# Recognition of a DUF6916 domain-containing protein by a minibinder

The target is a DUF6916 domain-containing protein from Alphaproteobacteria.

Target sequence: MDGDEIMDVIARKLTLADFESQVGHPWLVDATPQPIAVRLDSADRLKPNGLGAAEPFILTFSTPWDALLSEGHYVMRARGDGPPLSVHLIPTQTPPGPRRAYHAVFN

Starting minibinder sequence: REEFLREVKELVRKYREGEISKEEFMWALDGLYNALLEEDFNAFDDEFMGEVLRAIFKILNSLKKGDDEAAEKYIQELLDVIENN

Predicted structure:
Amino acid sequence: MDGDEIMDVIARKLTLADFESQVGHPWLVDATPQPIAVRLDSADRLKPNGLGAAEPFILTFSTPWDALLSEGHYVMRARGDGPPLSVHLIPTQTPPGPRRAYHAVFN
Amino acid sequence: REEFLREVKELVRKYREGEISKEEFMWALDGLYNALLEEDFNAFDDEFMGEVLRAIFKILNSLKKGDDEAAEKYIQELLDVIENN
């Protein structure tokens, strides 16, 4: 697969619909020293701000408690083998429960 | 896999009978889920095990939202999947 196909996929504007079928499914995050499995826990529509994005949305990912990701940009792959996606993950306050949570906002 | 399914059923029994709290159930069930995926990440793509894992996610997500009615529905789905295989 050449780089043009990868850049075309990455360059497309992503929508909530691209992620809704992945809710509940694991993703692999390309992290050091080894990939980390995360789960897409929700995909939620946000109120438009009227300036650009027609349908802004937020994804919530989670890791097992003993895995921790710092804020940053990560290459992630749905189900481990999906197209690579650069995602800005921001740790959020962990709600009660067994997993650490992260947000990714798409505008 | 047989040990995983046995442990899942035991957790469900304990929760339904009041032996463990909702929080204890959530932590233990998530622990089993993570341990299975650590051992066999591709289990999610298997028809049977994928169904089991998706039901577990639905249970945990419902409980996190405080929707106990939905959680009980998904618990019954989980047990039905396990029994019919």

All structures and binding outcomes described here come from computation, and none has been measured.

## Step 1: Tyrosine 33 to tryptophan

Tyr33, in helix 2 of the binder, rests against Arg39 on a strand of the target. Replacing it with tryptophan is predicted to improve binding, and the variant becomes the working design. Trp33 keeps the same partner. Arginine stacks well on aromatic rings, and the larger indole probably offers it a broader surface.

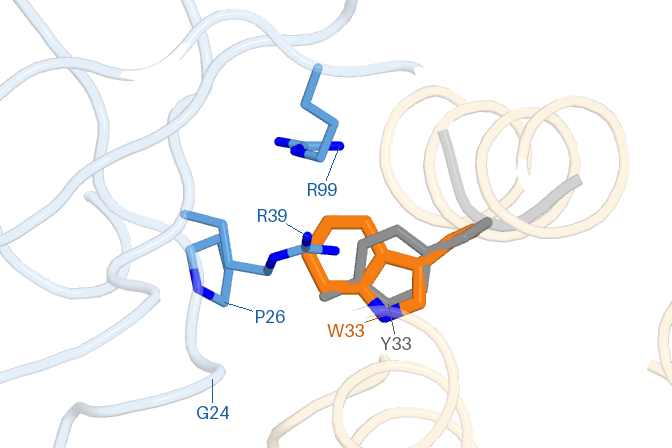
Tyrosine 33 to tryptophan, with the old side chain in gray, the new one in orange and target Gly24, Pro26, Arg39 and Arg99 in blue. Here and below, any dashes link polar atoms that lie close in one sampled model; some don't hold up in repeat predictions, and the text doesn't count them.

## Step 2: Phenylalanine 57 to histidine

Phe57, in binder helix 3, lies across target Val23, Gly24, Arg39 and Asp41. With histidine here the design ranks lower, so Phe57 stays. His57 hydrogen-bonds to Arg39 but no longer reaches Val23, while binder Arg54 gains a hydrogen bond to target His25. The new bonds apparently do not compensate for a smaller, more polar ring.

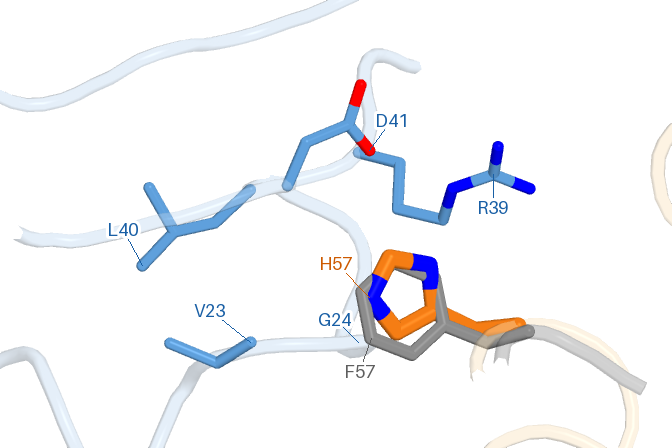
Phenylalanine 57 to histidine, with target Val23, Gly24, Arg39, Leu40 and Asp41.

## Step 3: Aspartate 45 to serine and phenylalanine 57 to leucine

Asp45, in a binder loop, forms a salt bridge with target Arg79, and Phe57 covers the patch around target Gly24. Changing them to serine and leucine is predicted to impair binding, and neither substitution is kept.

Ser45 only grazes Arg79, and Leu57 loses target Arg39. Binder Trp33, Arg54 and Asn61 gain hydrogen bonds to the target backbone, but binder Trp27 and Asn34 part from target Trp65 and Pro64, respectively. The interface seems to shift, and the cost cannot be assigned to either substitution alone.

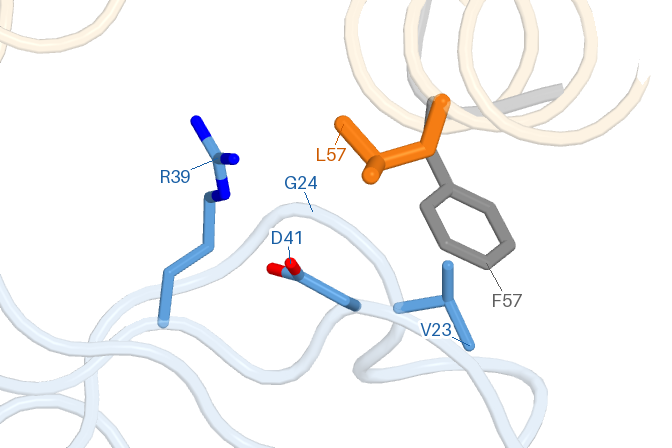
Phenylalanine 57 to leucine, with the old binder laid onto the new pose beside target Val23, Gly24, Arg39 and Asp41.

## Step 4: Lysine 64 to glutamine

Lys64 of binder helix 3 makes a salt bridge with target Asp41. Glutamine in its place is predicted to be neutral, and the working design keeps lysine. Gln64 gives up the bridge and leans on target Pro95. The ion pair may be worth little, as is common when water competes for both charges.

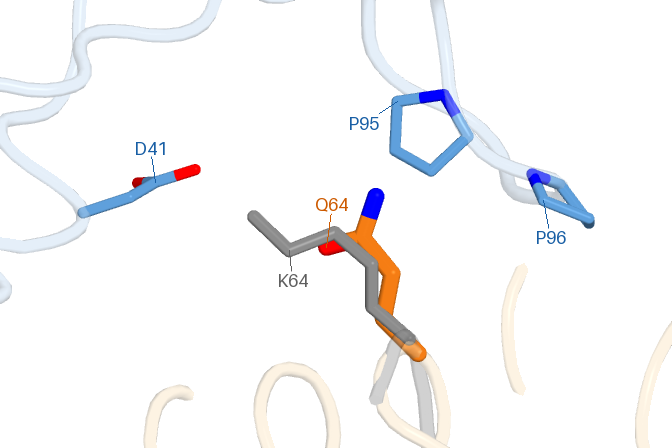
Lysine 64 to glutamine, with target Asp41, Pro95 and Pro96.

## Step 5: Arginine 54 to leucine

Arg54, also in binder helix 3, makes only glancing contact with target His25. Substituting leucine is predicted to be advantageous, and Leu54 joins the working design. It settles against target Gly24. Glycine leaves the backbone accessible, and a compact nonpolar group plausibly covers it better than a long, flexible, charged one.

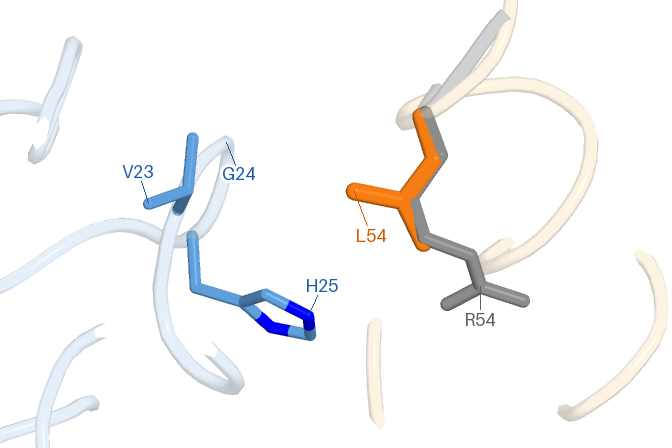
Arginine 54 to leucine, with target Val23, Gly24 and His25.

## Step 6: Tryptophan 27 to arginine and phenylalanine 41 to histidine

Trp27 of binder helix 2 sits against target Trp65, Gly97 and Pro98, while Phe41 in the binder loop meets target Pro26, Leu28 and Arg79. Exchanging them for arginine and histidine is predicted to be severely damaging, and both original residues remain.

Neither replacement holds a lasting contact with the target. Two largely nonpolar patches lose their aromatic partners, which probably explains the fall, although the share of each is unknown.

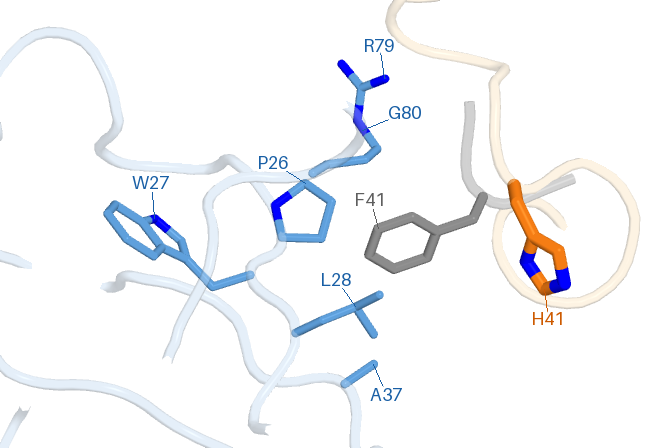
Phenylalanine 41 to histidine, with target Pro26, Trp27, Leu28, Ala37, Arg79 and Gly80.

## Step 7: Leucine 36 to glutamate, aspartate 45 to glutamate and asparagine 61 to methionine

Binder Leu36 in helix 2 and Asn61 in helix 3 have no stable partner on the target, whereas Asp45 pairs with target Arg79. The variant with glutamate at 36 and 45 and methionine at 61 ranks higher, and all three are carried forward.

Neither glutamate engages the target persistently. Met61 lies against target Asp41, which loses its salt bridge to binder Lys64. Methionine's added packing may help, but its effect is not isolated. The predicted gain comes despite the loss of the bridges to both Arg79 and Asp41, suggesting that neither is essential.

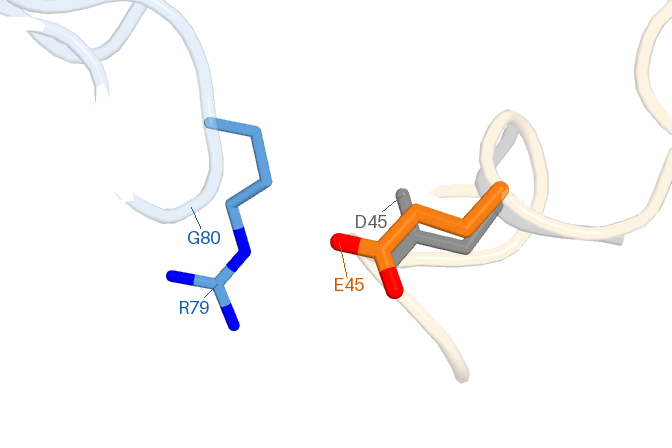
Aspartate 45 to glutamate, with target Arg79 and Gly80.

## Step 8: Phenylalanine 57 to histidine

Now flanked by Leu54 and Met61, binder Phe57 still touches target Val23, Gly24, Arg39 and Asp41. In this setting histidine is predicted to impair binding sharply, and it is discarded. His57 again loses Val23 and hydrogen-bonds to Arg39, and binder Trp33 picks up target Pro26. The penalty may exceed that in step 2 because Leu54 cannot supply the hydrogen bond that Arg54 made there.

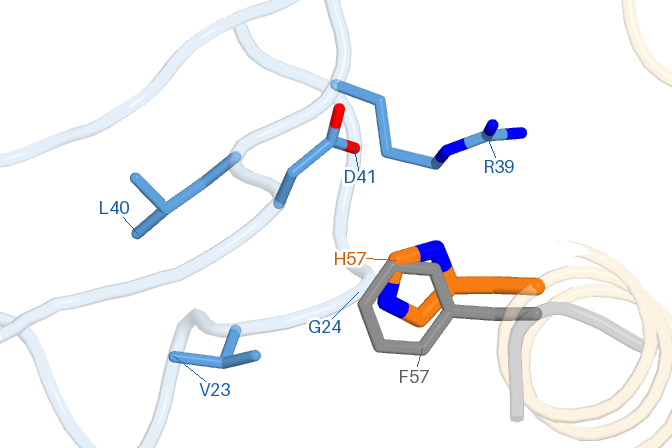
Phenylalanine 57 to histidine, with target Val23, Gly24, Arg39, Leu40 and Asp41.

## Step 9: Phenylalanine 57 to histidine and lysine 64 to glutamine

Binder Phe57 has its usual partners, and Lys64 now just brushes target Pro95. Introducing histidine and glutamine together is predicted to be strongly deleterious, so the working design stands.

His57 behaves as in step 8, and Gln64 contacts target Pro95 and Pro96. Binder Met26 gains target Pro98, while binder Trp27 loses target Gly97. Histidine alone already carries a large predicted penalty, making it the likely cause.

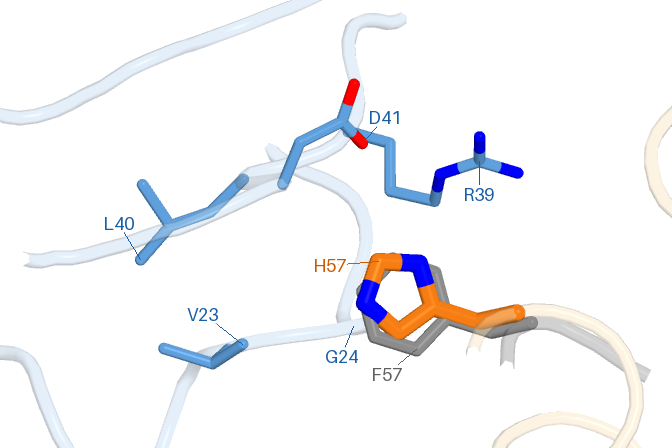
Phenylalanine 57 to histidine in the double variant, with target Val23, Gly24, Arg39, Leu40 and Asp41.

## Step 10: Tryptophan 33 to tyrosine

Binder Trp33 lies against target Arg39. Restoring tyrosine gives a design that ranks lower, and tryptophan is retained. Tyr33 still meets Arg39 and adds a hydrogen bond to the backbone of target Gly24. As in step 1, the broader ring appears preferable, even when the smaller one offers a polar contact.

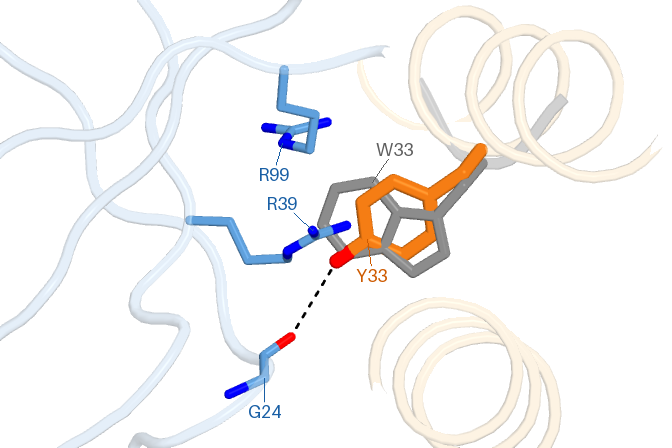
Tryptophan 33 to tyrosine, with target Gly24, Arg39 and Arg99.

## Step 11: Lysine 64 to glutamine

Binder Lys64, in light contact with target Pro95, is changed to glutamine on its own. The substitution is predicted to be tolerated without clear benefit, and it is not adopted. Gln64 finds no consistent partner, which fits a position at the margin of the interface.

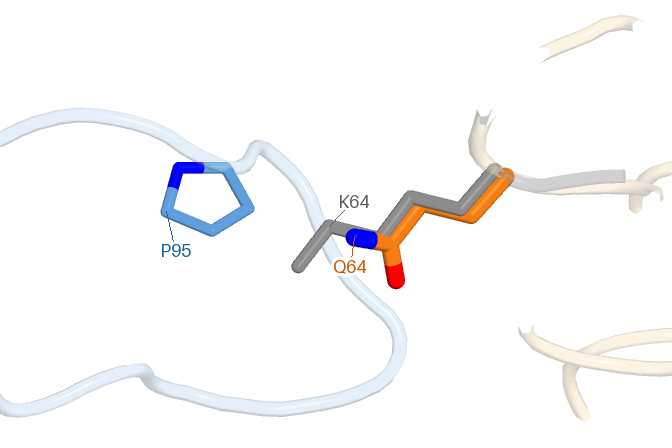
Lysine 64 to glutamine, with target Pro95.

## Step 12: Glutamate 38 to isoleucine, phenylalanine 57 to histidine and lysine 64 to glutamine

Glu38 of binder helix 2 makes no regular target contact, Phe57 spans the patch around target Gly24, and Lys64 skims target Pro95. With isoleucine, histidine and glutamine at these positions, the variant ranks far lower and is set aside.

Ile38 also lacks a partner, Gln64 touches Pro95, and binder Met26 reaches target Pro98. His57 once more trades target Val23 for a hydrogen bond to Arg39, and probably accounts for most of the decline.

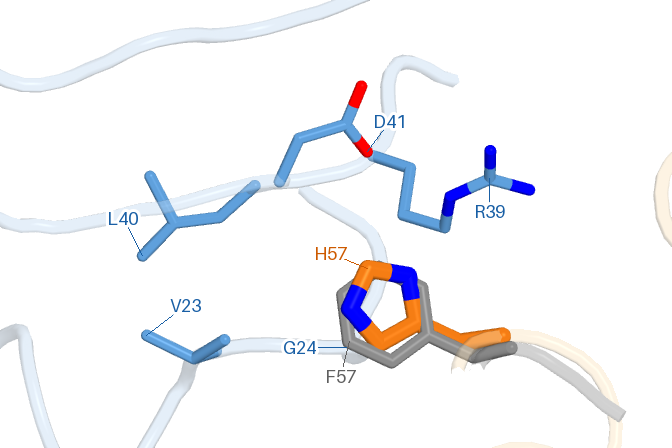
Phenylalanine 57 to histidine in the triple variant, with target Val23, Gly24, Arg39, Leu40 and Asp41.

## Step 13: Asparagine 34 to aspartate and phenylalanine 57 to histidine

Asn34 of binder helix 2 touches target Pro64 and hydrogen-bonds to target Arg99, while Phe57 occupies its usual patch. Aspartate at 34 with histidine at 57 is predicted to be highly damaging, and neither is kept.

Asp34 forms a salt bridge with Arg99 but leaves Pro64. His57 loses target Val23 and Arg39 and hydrogen-bonds to the backbone of target Asp41, and binder Trp33 gains target Pro26. The new bridge does not rescue the histidine variant, but the effect of Asp34 alone remains unknown.

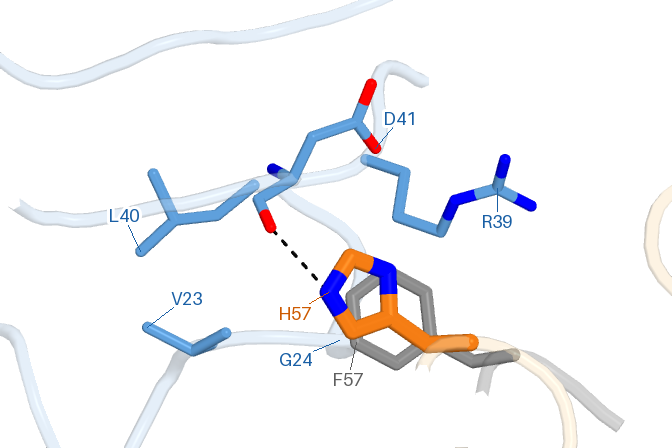
Phenylalanine 57 to histidine in the Asp34 variant, with target Val23, Gly24, Arg39, Leu40 and Asp41.

## Step 14: Aspartate 30 to tyrosine and asparagine 34 to glutamine

Asp30 of binder helix 2 forms salt bridges with target Arg39 and Arg99 and lies against Pro98. One turn along, Asn34 meets target Pro64 and Arg99. Replacing them with tyrosine and glutamine is predicted to impair binding greatly, and the working design is unchanged.

The variant cannot be placed reliably on the target, so its contacts are unknown. Loss of the charge between the arginines is a plausible cause, though added bulk at either position could contribute.

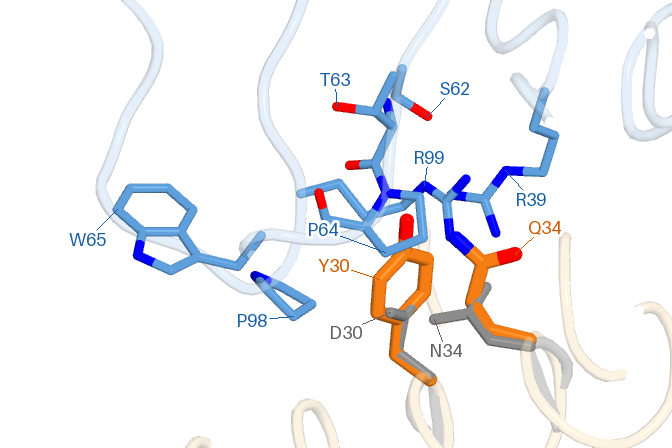
Aspartate 30 to tyrosine and asparagine 34 to glutamine, with the variant laid onto the earlier design's pose near target Arg39, Pro64, Pro98 and Arg99.

## Step 15: Phenylalanine 41 to tryptophan and phenylalanine 48 to valine

Binder Phe41 contacts target Pro26, Leu28 and Arg79, while Phe48 in helix 3 has no enduring target contact. Tryptophan at 41 with valine at 48 is predicted to be beneficial, and both enter the working design.

Trp41 keeps the old partners, extends to target Ala37 and hydrogen-bonds to the backbone of Arg79. An indole can supply both a wide nonpolar face and an NH donor, which may explain the gain. Val48 stays off the target, but an indirect contribution cannot be excluded.

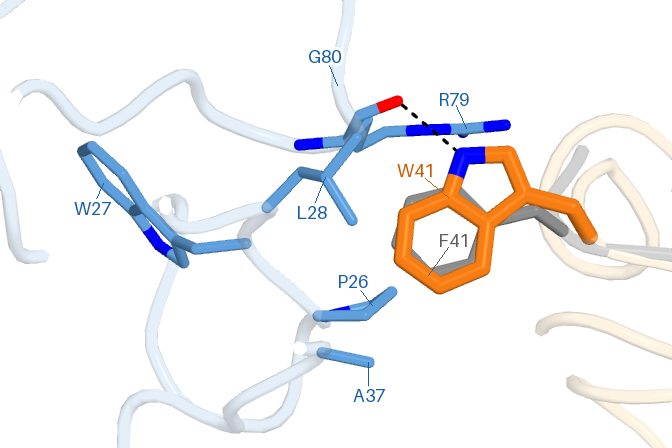
Phenylalanine 41 to tryptophan, with target Pro26, Trp27, Leu28, Ala37, Arg79 and Gly80.

## Step 16: Aspartate 30 to glutamate

Binder Asp30 bridges target Arg39 and Arg99 beside Pro98. Lengthening it to glutamate is predicted to be deleterious, so aspartate stays. Glu30 preserves both salt bridges and the packing, so the contacts do not explain the result. The extra methylene may strain the geometry or add flexibility that must be lost on binding.

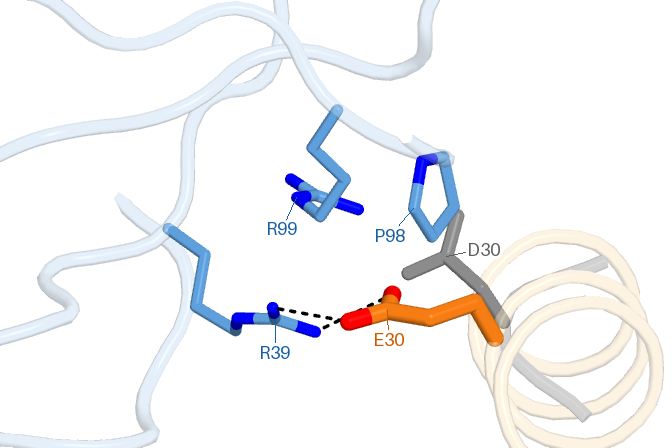
Aspartate 30 to glutamate, with target Arg39, Pro98 and Arg99.

## Step 17: Leucine 60 to aspartate

Leu60 of binder helix 3 lies just within reach of target Arg39. With aspartate here the design ranks much lower, and leucine is retained. No dependable model of the complex emerges. So slight a contact hardly explains the loss; leucine may instead support the binder's helical packing, which a short, charged side chain could disrupt.

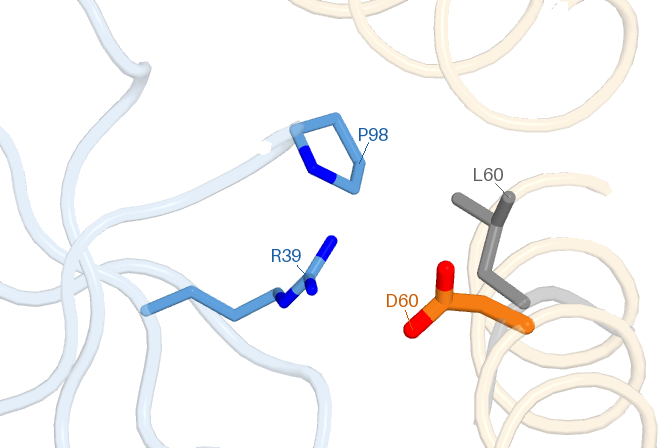
Leucine 60 to aspartate, with the variant laid onto the earlier design's pose near target Arg39 and Pro98.

## Step 18: Aspartate 30 to glutamine

Binder Asp30, paired with target Arg39 and Arg99, is changed to glutamine. The substitution is predicted to be very damaging and is dropped. The binder's placement becomes uncertain. Glutamine resembles glutamate in size but lacks its charge, so comparison with step 16 suggests that the negative charge matters most, with side-chain length a secondary requirement.

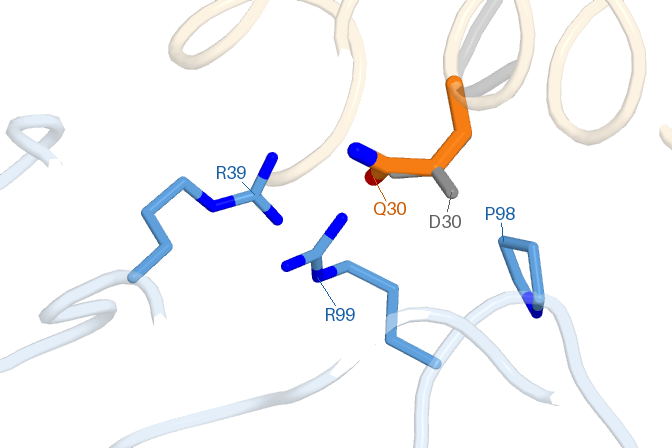
Aspartate 30 to glutamine, with the variant laid onto the earlier design's pose near target Arg39, Pro98 and Arg99.

## Step 19: Leucine 37 to valine and valine 48 to phenylalanine

Leu37 of binder helix 2 rests on target Pro26, and binder Val48 has no settled target contact. Placing valine at 37 and restoring phenylalanine at 48 is predicted to impair binding, and neither is adopted.

Val37 still meets Pro26, and Phe48 gains no partner, so the contacts reveal no cause. Valine is shorter than leucine and less suited to a helix, but the change at 48 could also be responsible.

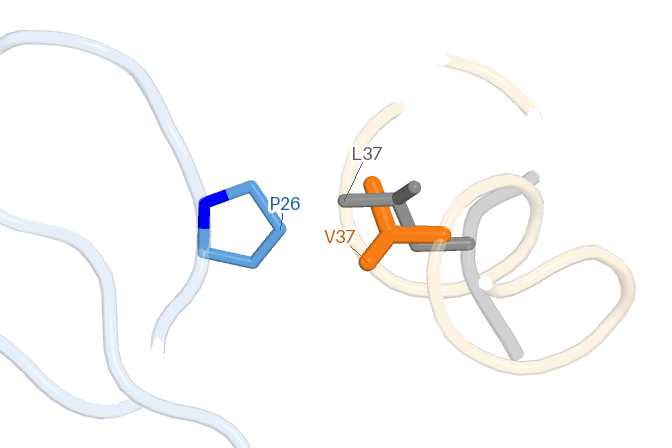
Leucine 37 to valine, with target Pro26.

## The resulting design

The best design is the one reached in step 15. It carries Trp33, Glu36, Trp41, Glu45, Val48, Leu54 and Met61, ranks far higher than the starting design and has a confidently predicted interface.

Final sequence: REEFLREVKELVRKYREGEISKEEFMWALDGLWNAELEEDWNAFEDEVMGEVLLAIFKILMSLKKGDDEAAEKYIQELLDVIENN

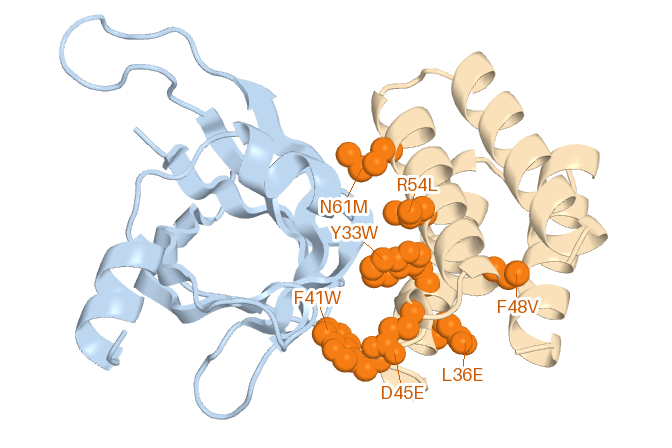
The whole final complex, with the target in pale blue, the binder in pale orange and side chains that differ from the start as orange spheres.

## What the target wants from a binder

The predictions favor a short, negatively charged side chain at binder position 30, between target Arg39 and Arg99, with aromatic packing around it. Tryptophan is preferred to tyrosine at 33, against Arg39, and phenylalanine to histidine at 57, over target Val23, Gly24, Arg39 and Asp41. Leucine suits position 54, against target Gly24 and His25.

The models also support Trp27 on target Trp65, Gly97 and Pro98, and Trp41 on target Pro26, Leu28, Ala37 and Arg79, although these positions are only varied together with others. Binder Asn34, Leu37, Phe44 and Met61 complete the interface, with their individual contributions unresolved.

The predictions argue against lengthening or neutralizing Asp30, replacing the aromatics at 27 and 41 together with polar residues, and putting aspartate in place of Leu60. Salt bridges from binder positions 45 and 64 appear dispensable, and an extra hydrogen bond at 33 or 57 does not make up for a smaller ring.